Engineer: The target is a DUF305 domain-containing protein from Actinomycetes.

Target sequence: MATEMLHTYMQDHHAGAAAGLDLFRRVAEHHDDPHVREVVSRIGDETVEDLKALEELMTLAGTSPSPLKDLPAKASEKLGQLKPNRRLADRSPLSDLVELEALTLAATGKKLGFRALLEIEDPRLPTPTLQNLFDRAEQHARDLEELRVKCADVLKKQ

Starting minibinder: VDLDNPDAIPDPEFRELVRQYRDALEEADRNPDLDQETVDEYQDAIERFVALLELVKDDPELFAIQLGILGYLVRQYRRWLEAQRERRRARAQ

Co-folded model of the target and the binder:
Amino acid sequence: MATEMLHTYMQDHHAGAAAGLDLFRRVAEHHDDPHVREVVSRIGDETVEDLKALEELMTLAGTSPSPLKDLPAKASEKLGQLKPNRRLADRSPLSDLVELEALTLAATGKKLGFRALLEIEDPRLPTPTLQNLFDRAEQHARDLEELRVKCADVLKKQ
Amino acid sequence: VDLDNPDAIPDPEFRELVRQYRDALEEADRNPDLDQETVDEYQDAIERFVALLELVKDDPELFAIQLGILGYLVRQYRRWLEAQRERRRARAQ
């Protein structure tokens, strides 16, 4: 694979993982169920470690994160215009389910990104490191799906 | 959301991501060498996320965050397809 293509791929993956981390952190602060907040907080901390490992891999490949790709410029501008605590006043059990679905899909995206890097087989990238990152992302997706299923069971009783 | 009619999507960033996803669907159809489980997993995740955005479109904060994650998923899929196309070309030579 051409080095420029690998660099763009790693930069896009880093930006996506950073966006997913923003969602983990927000859910860990605001989700109604304290058990969900605890699990999501742990996964968020582990995602910080994953990002640091990805940055090390990017250095080995001869690149670095792109500040422009890592900025959610339009999303941040819209968020700055929102009234504080409006979501707290409007929260419902469905909001909890939607958030867990979003987190599950974000973790799935991270898993797929590390699998793609494994498939590239670039000799600069250590396979055991990539495998560990893939395995952890897969576990994150499974853990979040379990939380989502339990949340869905609560909605069925209503 | 009608994936076949992205022009009906009011949000311009969401509309553009759906167009990019449709391009990816056409690219995937043109490459018979793709691992179909990987294709299915990407497309399932993206389409579930598209459906999720419809549910939250009246919550601007949540919509904006989740739109960013959809953008990531679509870009990753397109990059993966590009890498597979290059691998296919290399084998043909």

Analyst: Every structure and binding effect here is predicted, not measured.

Engineer: Does swapping F49W and I65G in the binder sacrifice predicted binding strength?

Analyst: Yes, heavily. F49 rests against target L105 and I65 grazes target L23 and R26, but this candidate has no reliable pose. Tryptophan may crowd the site, or glycine may loosen the third helix. The starting design remains our template.

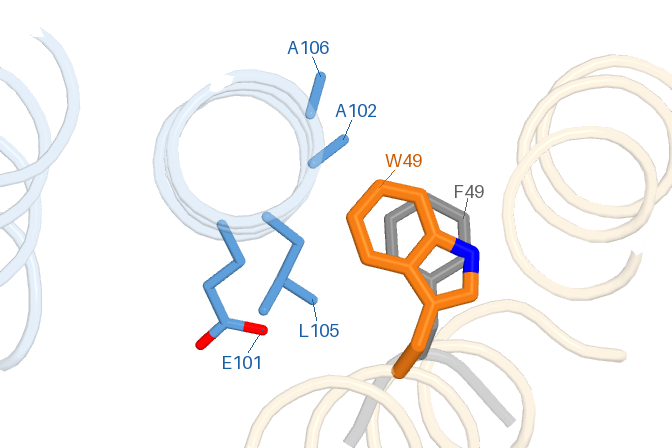
F49W near target A102 and L105, with the old side chain gray, the new one orange and target residues blue. In every panel, a dashed line is a polar contact in that particular model; the text counts only contacts that most of the models share.

Engineer: With E61K and A64K, does it hold on as well as before?

Analyst: Just as well, by prediction. Position 61 loses its salt bridge to target R26 and puts a positive charge near target K83, while 64 stays out of contact. That bridge seems dispensable. The template stays.

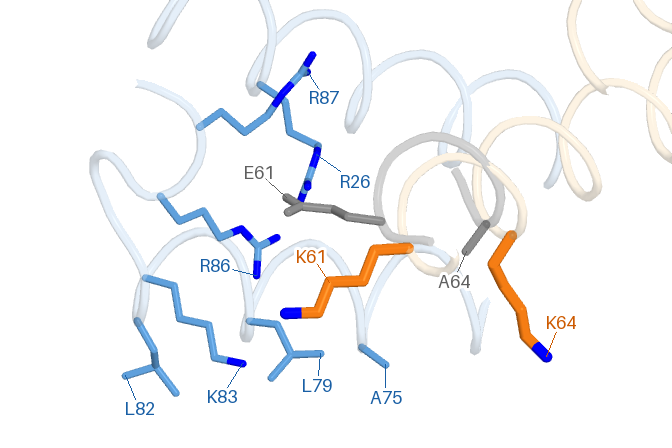
E61K and A64K, with target R26, L79 and K83.

Engineer: Does F49L push affinity up or down?

Analyst: Up, in the prediction, making this the new template. Leucine sits against target L105 just as phenylalanine does. A smaller, more flexible hydrophobic group may fit better, though the contacts alone don't explain the gain.

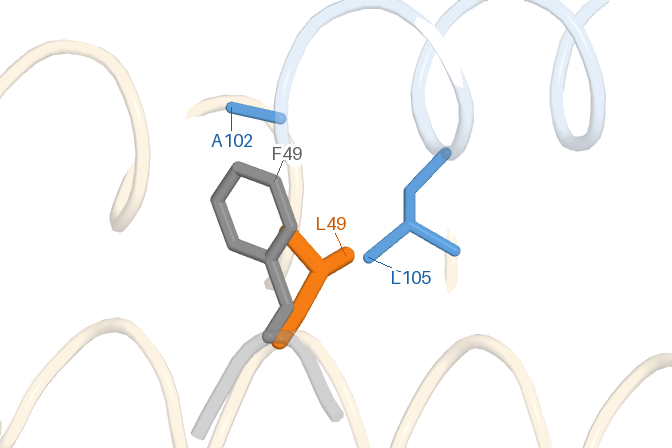
F49L beside target A102 and L105.

Engineer: Would R48Y, E61M and I69A together mature affinity?

Analyst: No, predicted affinity erodes sharply, so we drop them. In the template, R48 pairs with target E101 and E145, E61 with target R26, and I69 touches target A106. The swaps remove both charges and shrink a hydrophobic side chain. No trustworthy pose emerges, and the blame can't be divided.

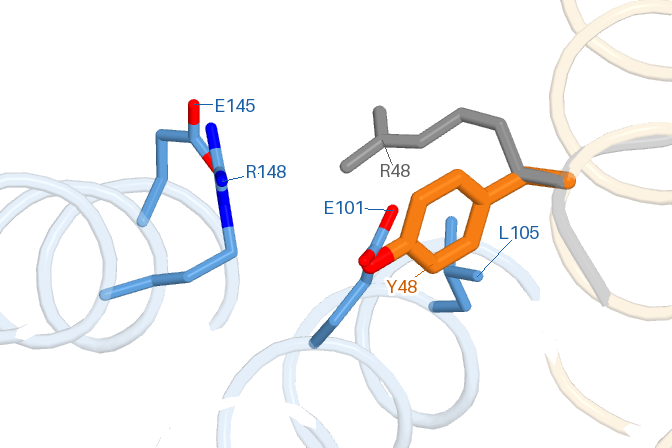
R48Y laid onto the template's pose, with target E101, L105, E145 and R148.

Engineer: Does G68R cost any strength?

Analyst: No, predicted strength is preserved. Glycine has no lasting contact, whereas arginine reaches target A19 and P72 and forms a salt bridge with D22. Added contacts don't guarantee a gain, and the template is unchanged.

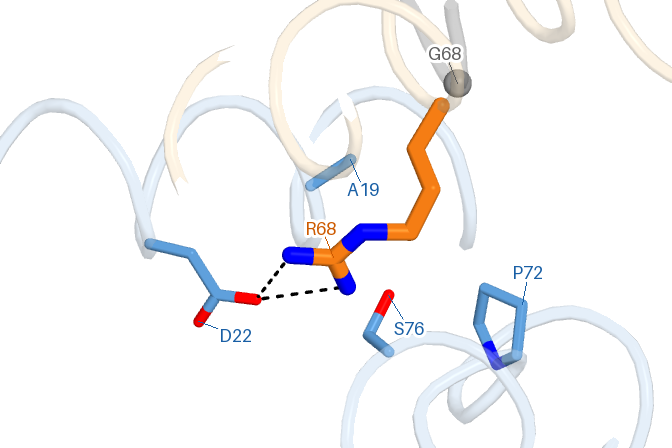
G68R with target A19, D22 and P72.

Engineer: Does the A24L, E61D, Y72F candidate grip as well?

Analyst: About as well, in the model. Position 24 stays off the target, and the shorter D61 loses the bridge to target R26. The ring at 72 trades target A15 and A19 for H13 and G109, keeping G16, so the hydroxyl looks optional. We keep the template.

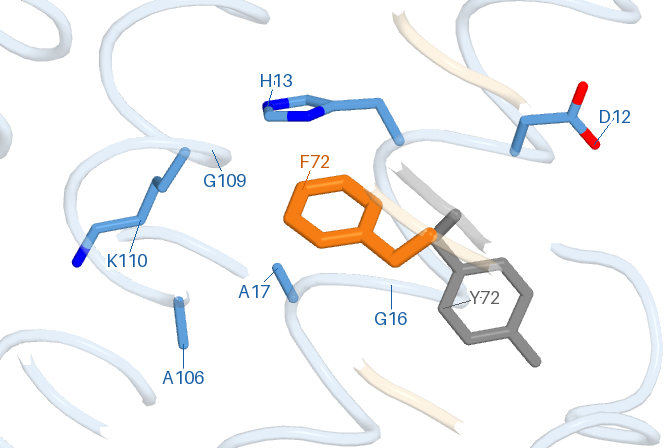
Y72F with target H13, G16 and G109.

Engineer: Which way do Y72W, R79F and A90R move affinity?

Analyst: Upward, as computed, and all three join the template. W72 spans target G16, A106, G109 and K110, where the glycines plausibly leave room for a broad ring. F79 gives up a salt bridge to target D12 but covers M1, M5, Y9 and I120, while binder R75 takes over that bridge. R90 only brushes target M1. No single swap can claim the credit.

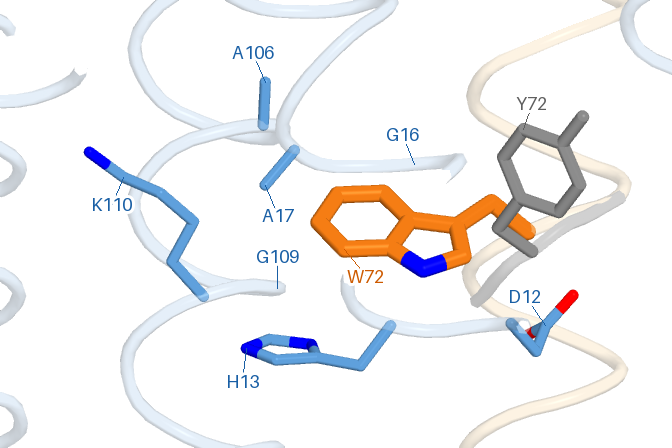
Y72W with target G16, A106, G109 and K110.

Engineer: Are L62Y and G68R an affinity-maturing pair?

Analyst: Yes, predicted affinity rises, and both carry forward. L62 scarcely reaches target E99, whereas Y62 lies against target R26. R68 now hydrogen-bonds to the backbone of target K69 and contacts P72 and A73. Binder W72 also gains a hydrogen bond to target H13. G68R alone is neutral on the earlier template, but that doesn't prove Y62 is responsible here.

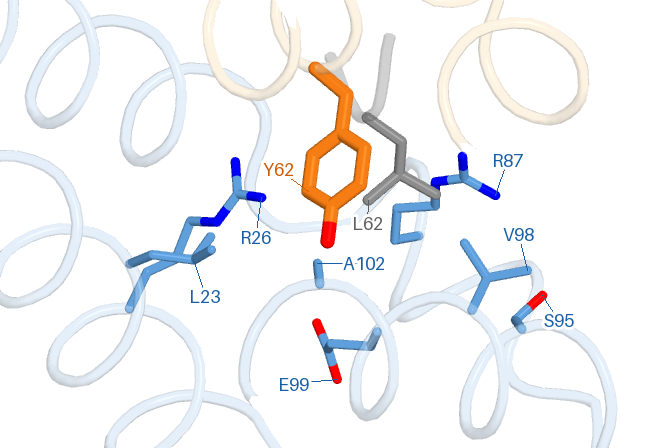
L62Y with target L23, R26 and E99.

Engineer: Do L52I, W72K and R75E sacrifice strength?

Analyst: Yes, the predicted loss is large. Position 52 leaves target V98 and A102 for E101. K72 pairs with target D12 but loses most of the ring's packing, and E75 turns attraction to D12 into likely repulsion. Each could contribute, and none is kept.

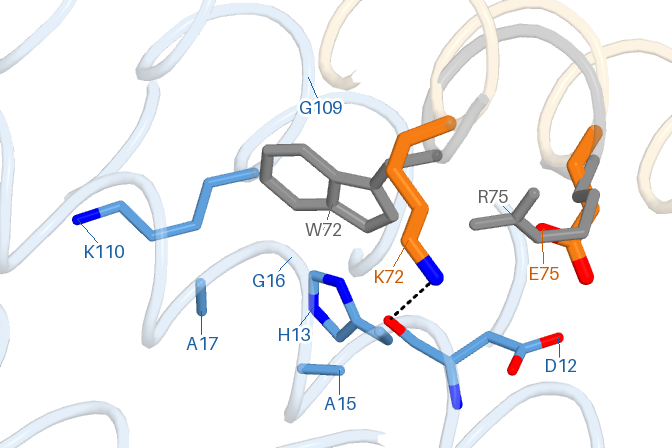
W72K and R75E with target D12, H13 and G16.

Engineer: Does a candidate with A45L and V56A hold on as well?

Analyst: No, less well by prediction, so the template stands. L45 presses on target L105 and T108, which alanine only skims, while A56 loses a faint contact with target V98. Crowding at 45 is possible, but the contacts don't settle it.

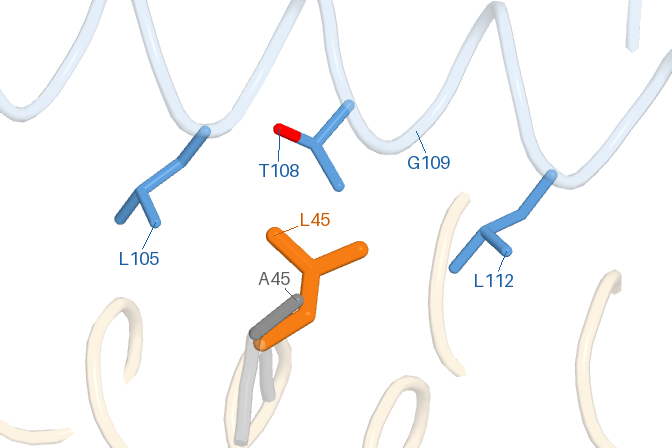
A45L with target L105 and T108.

Engineer: What's your view of Y62D with W72T: up or down?

Analyst: Down, the prediction says, and we discard both. D62 loses contact with target R26 despite their opposite charges. Of tryptophan's partners, T72 retains only target G16, probably because it is too small to cover that surface.

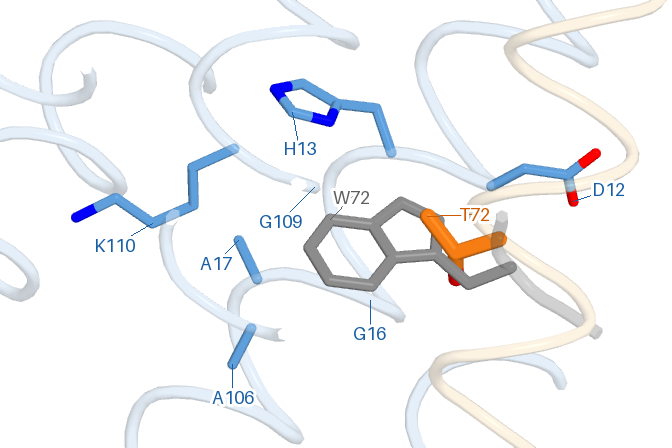
W72T with target H13, G16 and G109.

Engineer: Would R68K count as maturing affinity?

Analyst: No, computed affinity stays flat. Lysine keeps the hydrogen bond to target K69's backbone, adds one to L71's, and rests on A19 instead of P72 and A73. Either long, positive side chain seems to serve. The template keeps arginine.

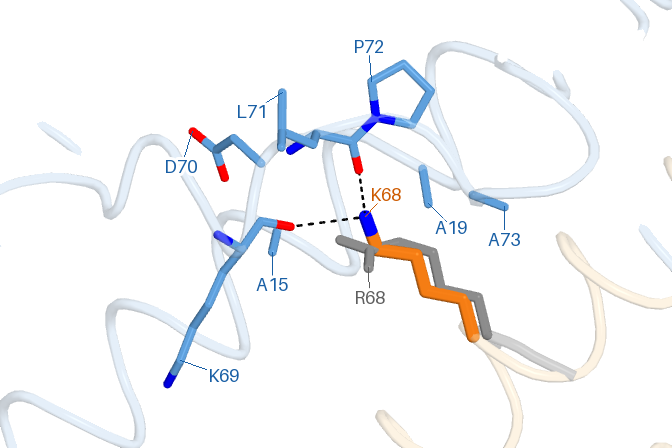
R68K with target A19, K69, L71 and P72.

Engineer: Is strength sacrificed with Y62T, I65H and W80H?

Analyst: No, it is predicted to hold steady. T62 loses target R26, while position 65 moves from target S76 to A19 and L23, hydrogen-bonding to A19's backbone. H80 keeps the hydrogen bond to target E119 but loses A116. Gains may offset losses, and the template stays.

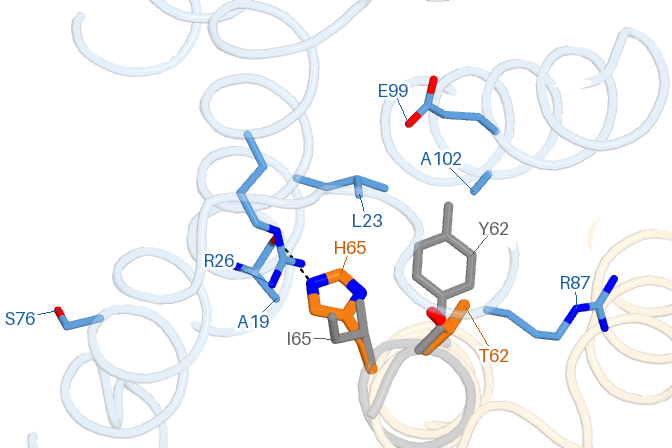
I65H and Y62T with target A19, L23, R26 and S76.

Engineer: With T38Q and W72R, does the binder hold on as firmly?

Analyst: No, the modelled hold is weaker, so neither stays. Q38 turns a glancing contact with target E119 into a hydrogen bond. R72 still touches target H13 and G16, but loses the H13 hydrogen bond and the packing on A17, A106, G109 and K110. Losing the ring is the likelier cause.

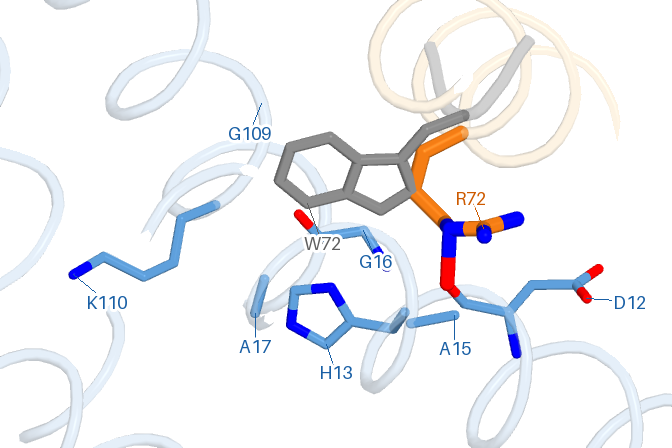
W72R with target H13, G16, G109 and K110.

Engineer: Does E41R send affinity up or down?

Analyst: Down, by prediction, and it is dropped. E41 forms salt bridges with target K111 and R115 and leans on L112. Arginine loses all that and puts like charge beside K111, which suggests this patch needs an acidic partner.

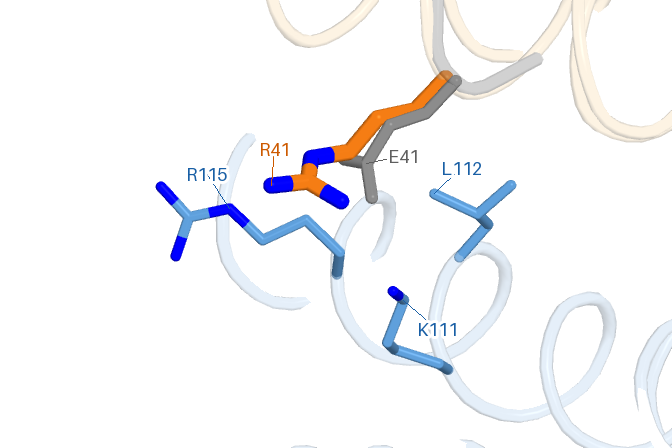
E41R with target K111, L112 and R115.

Engineer: Which design comes out best overall?

Analyst: The template carrying F49L, L62Y, G68R, Y72W, R79F and A90R. Its interface is modelled confidently, and it is predicted to bind far better than the starting design.

Final sequence: VDLDNPDAIPDPEFRELVRQYRDALEEADRNPDLDQETVDEYQDAIERLVALLELVKDDPEYFAIQLRILGWLVRQYRFWLEAQRERRRRRAQ

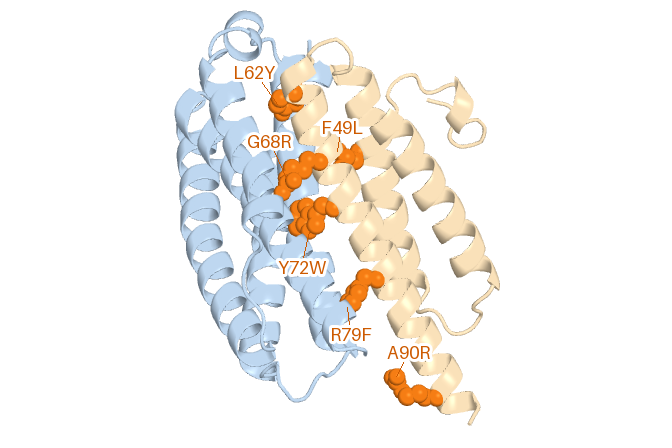
The final complex, with the target pale blue, the binder pale orange and side chains that differ from the start as orange spheres.

Engineer: So what does this target want from a binder?

Analyst: The predictions favor hydrophobic packing flanked by matched charges. On the binder's second helix, that means leucine at 49 against target L105 and an acid at 41 facing target K111 and R115, both supported by single swaps. Binder L52 on target V98 and A102, and binder R48 by target E101 and E145, also look worth keeping.

On the third helix, they favor a broad aromatic at 72 over target G16 and G109, phenylalanine at 79 against target M5, Y9 and I120, and a positive charge at 75 for target D12, though this evidence comes from combined swaps. Binder Q76 and W80 add hydrogen bonds, while positions 61, 62 and 68 seem more tolerant.

The predictions argue against small or charged residues at 72, reversed charges at 41 or 75 and, more tentatively, extra bulk at 45 or 49.